# Exploring a minibinder interface, one trial at a time

The target is a PPPDE domain-containing protein from the CUG-Ser2 clade.

Target sequence: MSEEDQSFPVKLYVYDLSQGMARAMSPQIIGIQIDAIYHTSLVVHGKEFFFSRGISFTNPPGSTIYGQPIEVVDLGETFITEDLLNDYLDNMKAEYHENSYDLFQHNCNHFSNELSDFLVNKQIPSKIRDLPSLVLSTPMGQMFSQMLSSQLTAYATSVGPNDHSL

Starting minibinder: MSEREKIKRKKRELFEELFKLFDELKEILKADPDDPENQEKAVEIFKKMLEKIREFYKENYGRDPDLAEWLDYLRVVVILFGRQ

Every structure and binding outcome described here is a computational prediction, not a measurement.

## Trial 1: V78P/F81Y

In the binder's third helix, Val78 rests against target Phe104, Val135 and Phe144, and Phe81 against Met25 and Ile29. Does V78P/F81Y enhance binding?

Prediction: No, it reduces binding sharply, and the starting design remains the parent.

No reliable binding mode emerges. Proline lacks the backbone NH a helix needs, making it the likelier culprit, though the tyrosine may contribute.

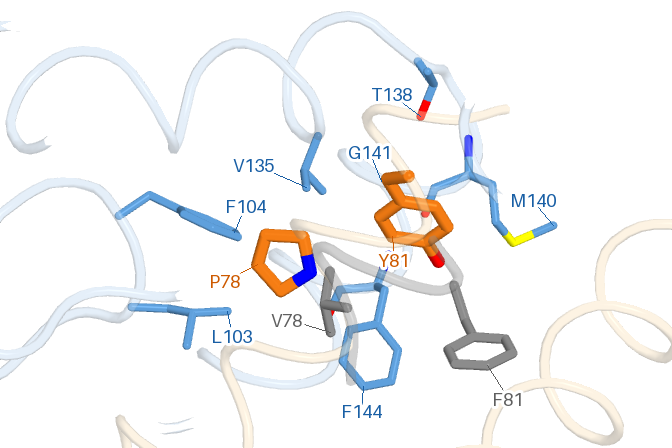
V78P/F81Y laid onto the parent's pose near target Phe104, Val135 and Phe144, with old side chains gray, new ones orange and target residues blue. Here and below, any dashes link polar atoms that lie close in one sampled model; a bond that most other predictions lack is treated as absent in the text.

## Trial 2: L71Q

Binder Leu71, also in helix 3, contacts target Tyr101, Asp102, Leu103 and Leu152. Would L71Q disrupt binding?

Prediction: No, it greatly enhances binding, and this variant becomes the parent.

Gln71 hydrogen-bonds to the backbone of target Tyr101 and Leu103 while lying against Tyr101, Leu148 and Leu152. The gain probably comes from its amide satisfying backbone groups that leucine could only cover.

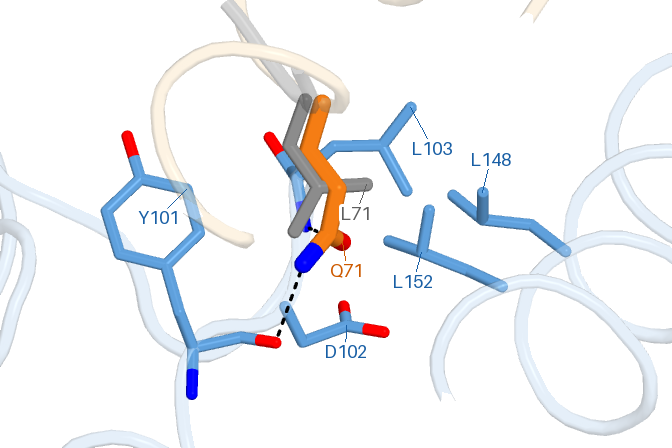
L71Q beside target Tyr101, Leu103 and Leu152.

## Trial 3: R12L/L50F

Binder Arg12, in helix 1, only grazes target Gln19 and Met21. Leu50, in helix 2, meets target Leu152 and Tyr155. R12L/L50F: keep or toss?

Prediction: Keep; binding improves, and both substitutions enter the parent.

Leu12 settles against target Gln19 and Met21, while Phe50 adds Gln151 to the old leucine's contacts. Fuller nonpolar packing at either site could explain the gain.

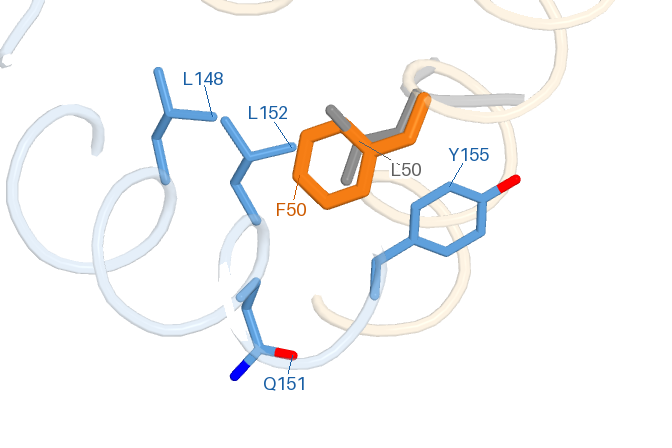
L50F beside target Gln151, Leu152 and Tyr155.

## Trial 4: L67A/F81Y

In binder helix 3, Leu67 touches target Asn99 and Leu152, and Phe81 touches Ile29. Does L67A/F81Y strengthen binding?

Prediction: No, it weakens binding considerably.

Ala67 loses both contacts and merely brushes target Glu98, whereas Tyr81 still meets Ile29. The shortened side chain may be responsible, but F81Y has now appeared in two large losses and cannot be cleared.

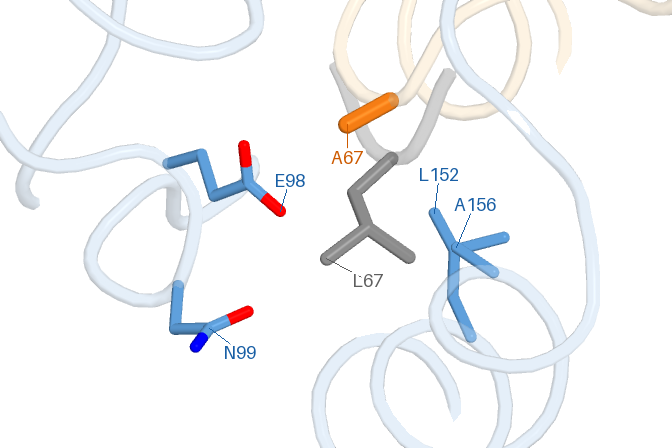
L67A near target Glu98, Asn99 and Leu152.

## Trial 5: F46W/L67K

Binder Phe46, in helix 2, nestles among target Phe144, Met147, Leu148 and Gln151. Leu67 sits by target Asn99 and Leu152. Would F46W/L67K disrupt binding?

Prediction: No, binding looks undisturbed, and the parent stays.

Trp46 retains those contacts except Phe144, and Lys67 trades its packing for a hydrogen bond to target Asn99. Both may be tolerated, or their effects may cancel.

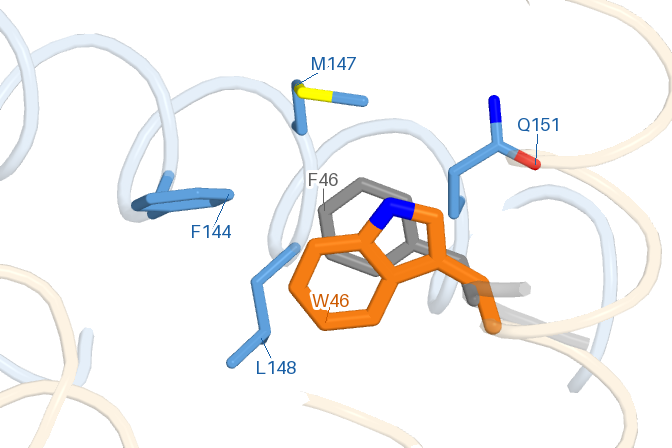
F46W beside target Phe144, Met147, Leu148 and Gln151.

## Trial 6: K26I/F50Q

Binder Lys26, in helix 1, hardly reaches target Met140, while Phe50 spans Gln151, Leu152 and Tyr155. Is K26I/F50Q one to keep or toss?

Prediction: Toss; binding worsens.

Ile26 makes firmer contact with target Met140, but Gln50 holds on to Tyr155 alone. A flexible, polar side chain probably covers this largely nonpolar helix face less well than a ring, although Ile26 could share the blame.

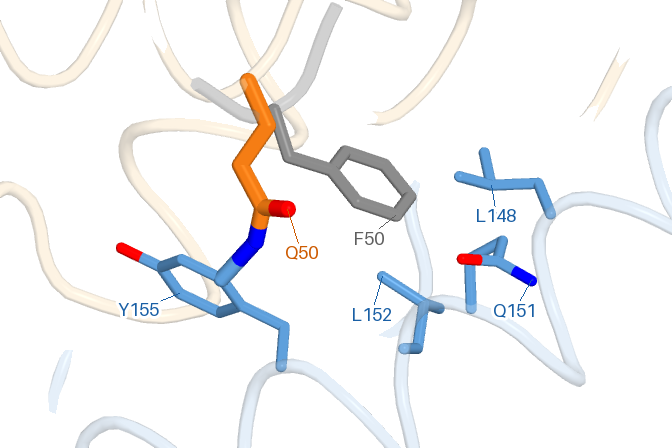
F50Q beside target Gln151, Leu152 and Tyr155.

## Trial 7: R4N/V76Y

Binder Arg4, early in helix 1, skims target Gly67 and Gln68. Val76, in helix 3, fits against target Leu17, Ser18 and Ile37. Does R4N/V76Y enhance binding?

Prediction: No, binding falls steeply.

Asn4 finds no stable partner. Tyr76 leaves target Leu17, reaches Ala22 and hydrogen-bonds to the Met21 backbone, while binder Arg75 loses its bond to the target Leu103 backbone. Despite its new contacts, the ring may be too bulky, shifting its neighbors.

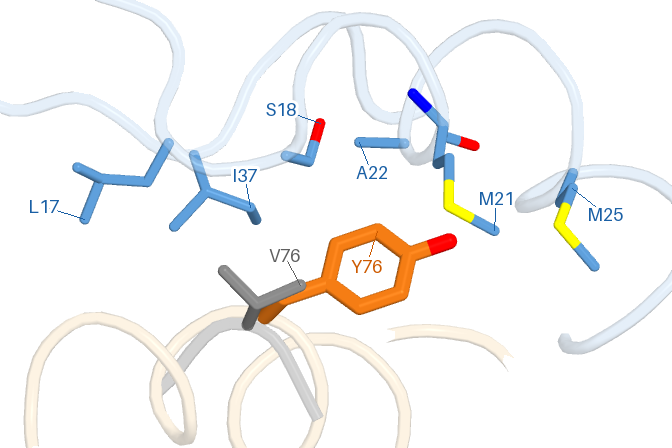
V76Y among target Leu17, Ser18, Met21, Ala22 and Ile37.

## Trial 8: F15L

Binder Phe15, in helix 1, leans on target Met21. Would F15L impair binding?

Prediction: No, binding is about the same, so the parent is unchanged.

Leu15 keeps target Met21 and adds Ser18. Elsewhere, binder Lys11 gains a hydrogen bond to the target Ile65 backbone, while some other contacts disappear. Position 15 apparently needs no aromatic ring.

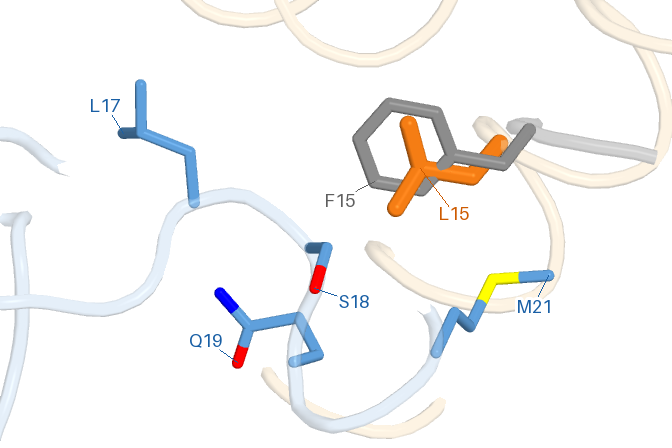
F15L beside target Ser18 and Met21.

## Trial 9: F15L/L25V

In binder helix 1, Phe15 contacts target Met21 and Leu25 contacts Phe144. F15L/L25V: keep or toss?

Prediction: Keep; binding improves, and the parent takes on both substitutions.

Leu15 again meets target Ser18 and Met21, while Val25 scarcely reaches Phe144. Since F15L alone is neutral, L25V seems to make the difference, at least alongside Leu15. The contacts do not explain why.

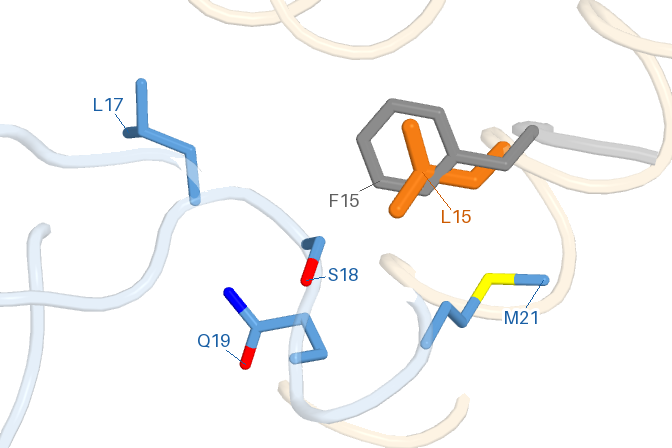
F15L beside target Leu17, Ser18, Gln19 and Met21.

## Trial 10: R75D

Binder Arg75, in helix 3, hydrogen-bonds to target Tyr101 and the Tyr38 backbone, and lies along Leu103 and Phe104. Does R75D enhance binding?

Prediction: No, it reduces binding drastically.

The variant has no dependable docked position. Aspartate is short, oppositely charged and unable to donate arginine's hydrogen bonds, so this single substitution probably removes a central anchor.

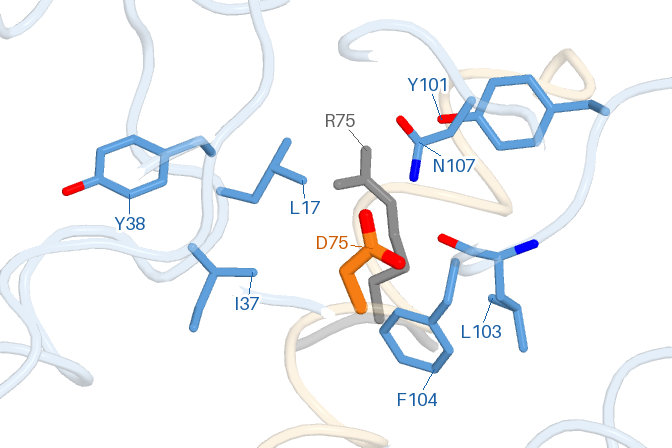
R75D laid onto the parent's pose near target Tyr38, Tyr101, Leu103 and Phe104.

## Trial 11: L67K/G82A

Binder Leu67 touches target Leu152. Gly82, in the tail after helix 3, forms a backbone-to-backbone hydrogen bond with target Gly141. Would L67K/G82A disrupt binding?

Prediction: Yes, binding is weakened.

Lys67 makes only glancing contacts, without its earlier bond to target Asn99. Ala82 meets target Phe144 but loses the Gly141 bond, perhaps because a methyl group hinders such a close approach. Either change could matter.

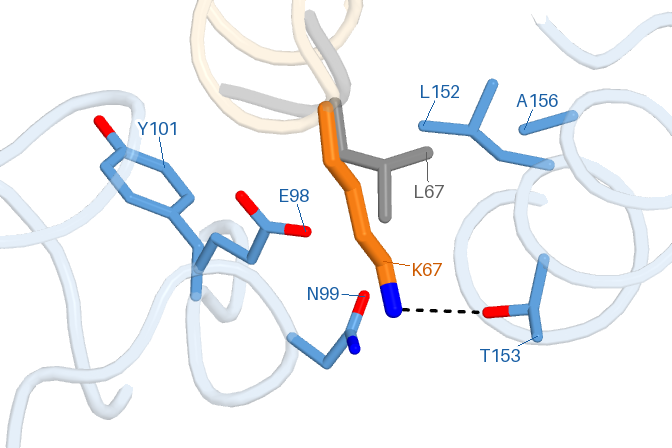
L67K near target Asn99, Tyr101 and Leu152.

## Trial 12: E16M/D72W

Binder Glu16, in helix 1, is only just in touch with target Met21. Asp72, in helix 3, sits against target Leu17 and Tyr66 and hydrogen-bonds to the latter. Keep or toss E16M/D72W?

Prediction: Toss; binding is much worse.

No convincing complex forms. Tryptophan probably crowds a site suited to a small polar group, though its effect cannot be separated from that of E16M.

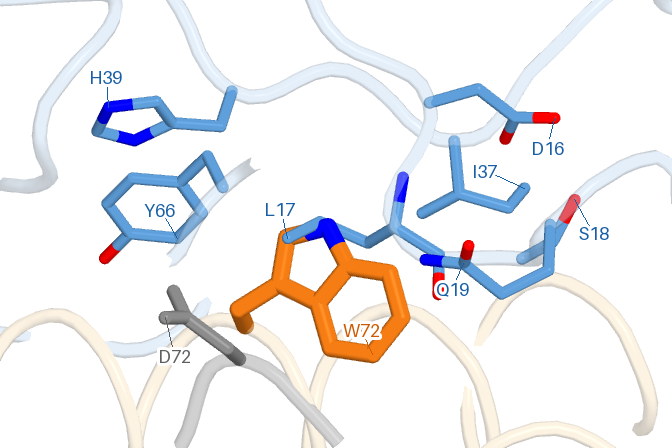
D72W laid onto the parent's pose near target Leu17, Ile37 and Tyr66.

## Trial 13: V43S

Binder Val43, in helix 2, rests on target Gln151. Does V43S enhance binding?

Prediction: No, binding is essentially unaltered, and the parent keeps its valine.

Ser43 hydrogen-bonds to the same glutamine. The polar contact seems to be worth about as much as the packing it replaces.

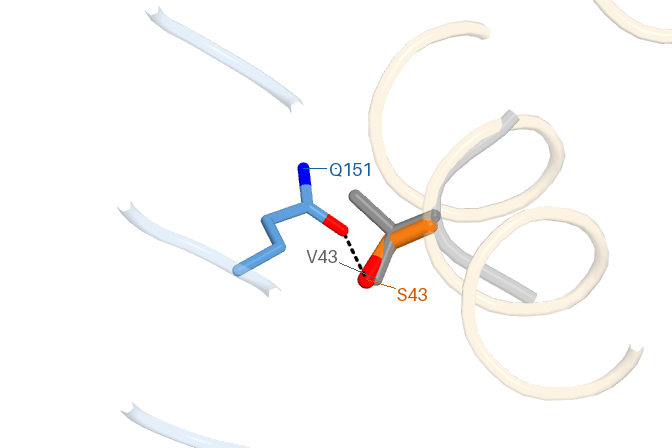
V43S beside target Gln151.

## Trial 14: K11R/F46W

Binder Lys11, in helix 1, touches target Gln19 and hydrogen-bonds to the Ile65 backbone. Phe46 contacts target Met147, Leu148 and Gln151. Would K11R/F46W disrupt binding?

Prediction: Yes, binding suffers.

Trp46 preserves those contacts, while Arg11 bonds to target Gln19 instead of Ile65. Binder Glu69 also loses touch with Ile65. A looser hold on that target loop may explain the decline, though tryptophan could contribute.

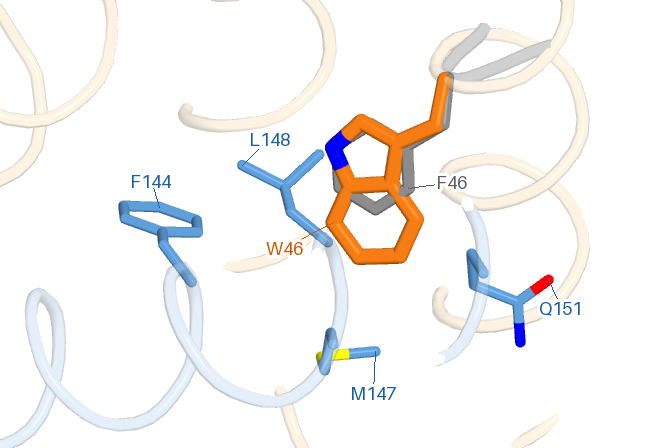
F46W beside target Met147, Leu148 and Gln151.

## Trial 15: F46W/G82A

Binder Phe46 lies against target Met147, Leu148 and Gln151, and Gly82 bonds to the Gly141 backbone. F46W/G82A: keep or toss?

Prediction: Toss; binding declines.

Trp46 retains only target Leu148, and Ala82 again exchanges the Gly141 bond for contact with Phe144. Both variants containing G82A lose that bond and fare worse, which suggests glycine matters here without proving it.

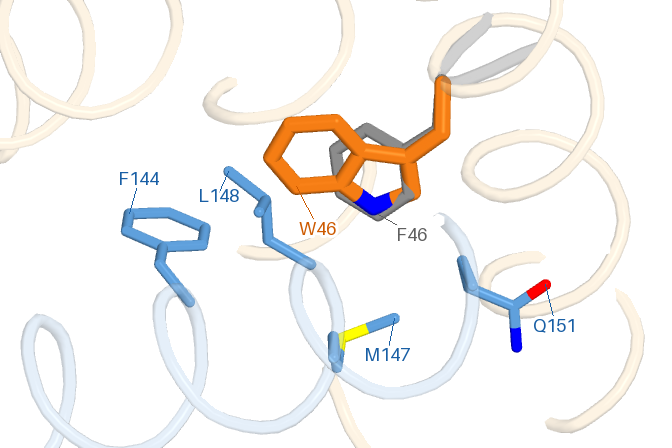
F46W near target Phe144, Met147, Leu148 and Gln151.

## Trial 16: F46Y/V76P

Binder Phe46 meets target Met147, Leu148 and Gln151, while Val76 meets Leu17, Ser18 and Ile37. Does F46Y/V76P enhance binding?

Prediction: No, it reduces binding severely.

The variant cannot be placed on the target with confidence. Proline probably distorts helix 3 right beside the binder's Arg75 anchor, although the added hydroxyl at position 46 is not tested alone.

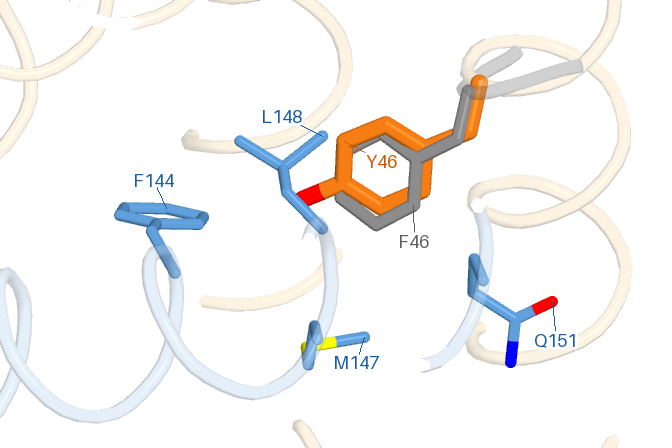
F46Y laid onto the parent's pose near target Met147, Leu148 and Gln151.

## What this target wants from a binder

The best design comes from trial 9 and carries R12L/F15L/L25V/L50F/L71Q. It is predicted to bind far better than the starting design, with a confidently modelled interface.

Final minibinder: MSEREKIKRKKLELLEELFKLFDEVKEILKADPDDPENQEKAVEIFKKMFEKIREFYKENYGRDPDLAEWQDYLRVVVILFGRQ

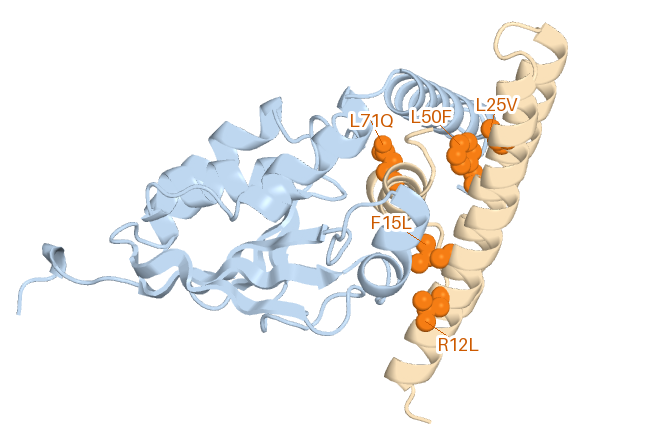
The final complex, with the target pale blue, the binder pale orange and side chains that differ from the start as orange spheres.

Above all, the predictions favor an intact helix 3 with well-placed polar groups. Binder Gln71 and Arg75, each supported by a single substitution, reach the target backbone at Leu103 and Tyr38. Asp72 adds a hydrogen bond to target Tyr66. Around them, aliphatic binder residues Val76, Val78 and Ile79 cover a nonpolar target surface that includes Leu17, Ile37, Phe104 and Val135.

Along the target helix running from Met147 to Tyr155, the predictions favor aromatic cover from binder Phe46 and Phe50, with no sign that a larger ring at 46 helps. Binder position 43 accepts valine or serine. In helix 1, they favor nonpolar residues at 12 and 15 against target Met21, lysine at 11 near target Ile65 and, for unclear reasons, valine at 25. In the tail, glycine at 82 preserves the backbone bond to target Gly141.

The predictions argue most directly against aspartate at binder position 75. Paired substitutions also caution against proline in helix 3, bulky rings at 72 or 76, glutamine at 50, alanine at 67 or 82, and tyrosine at 81, though none of these is tested alone.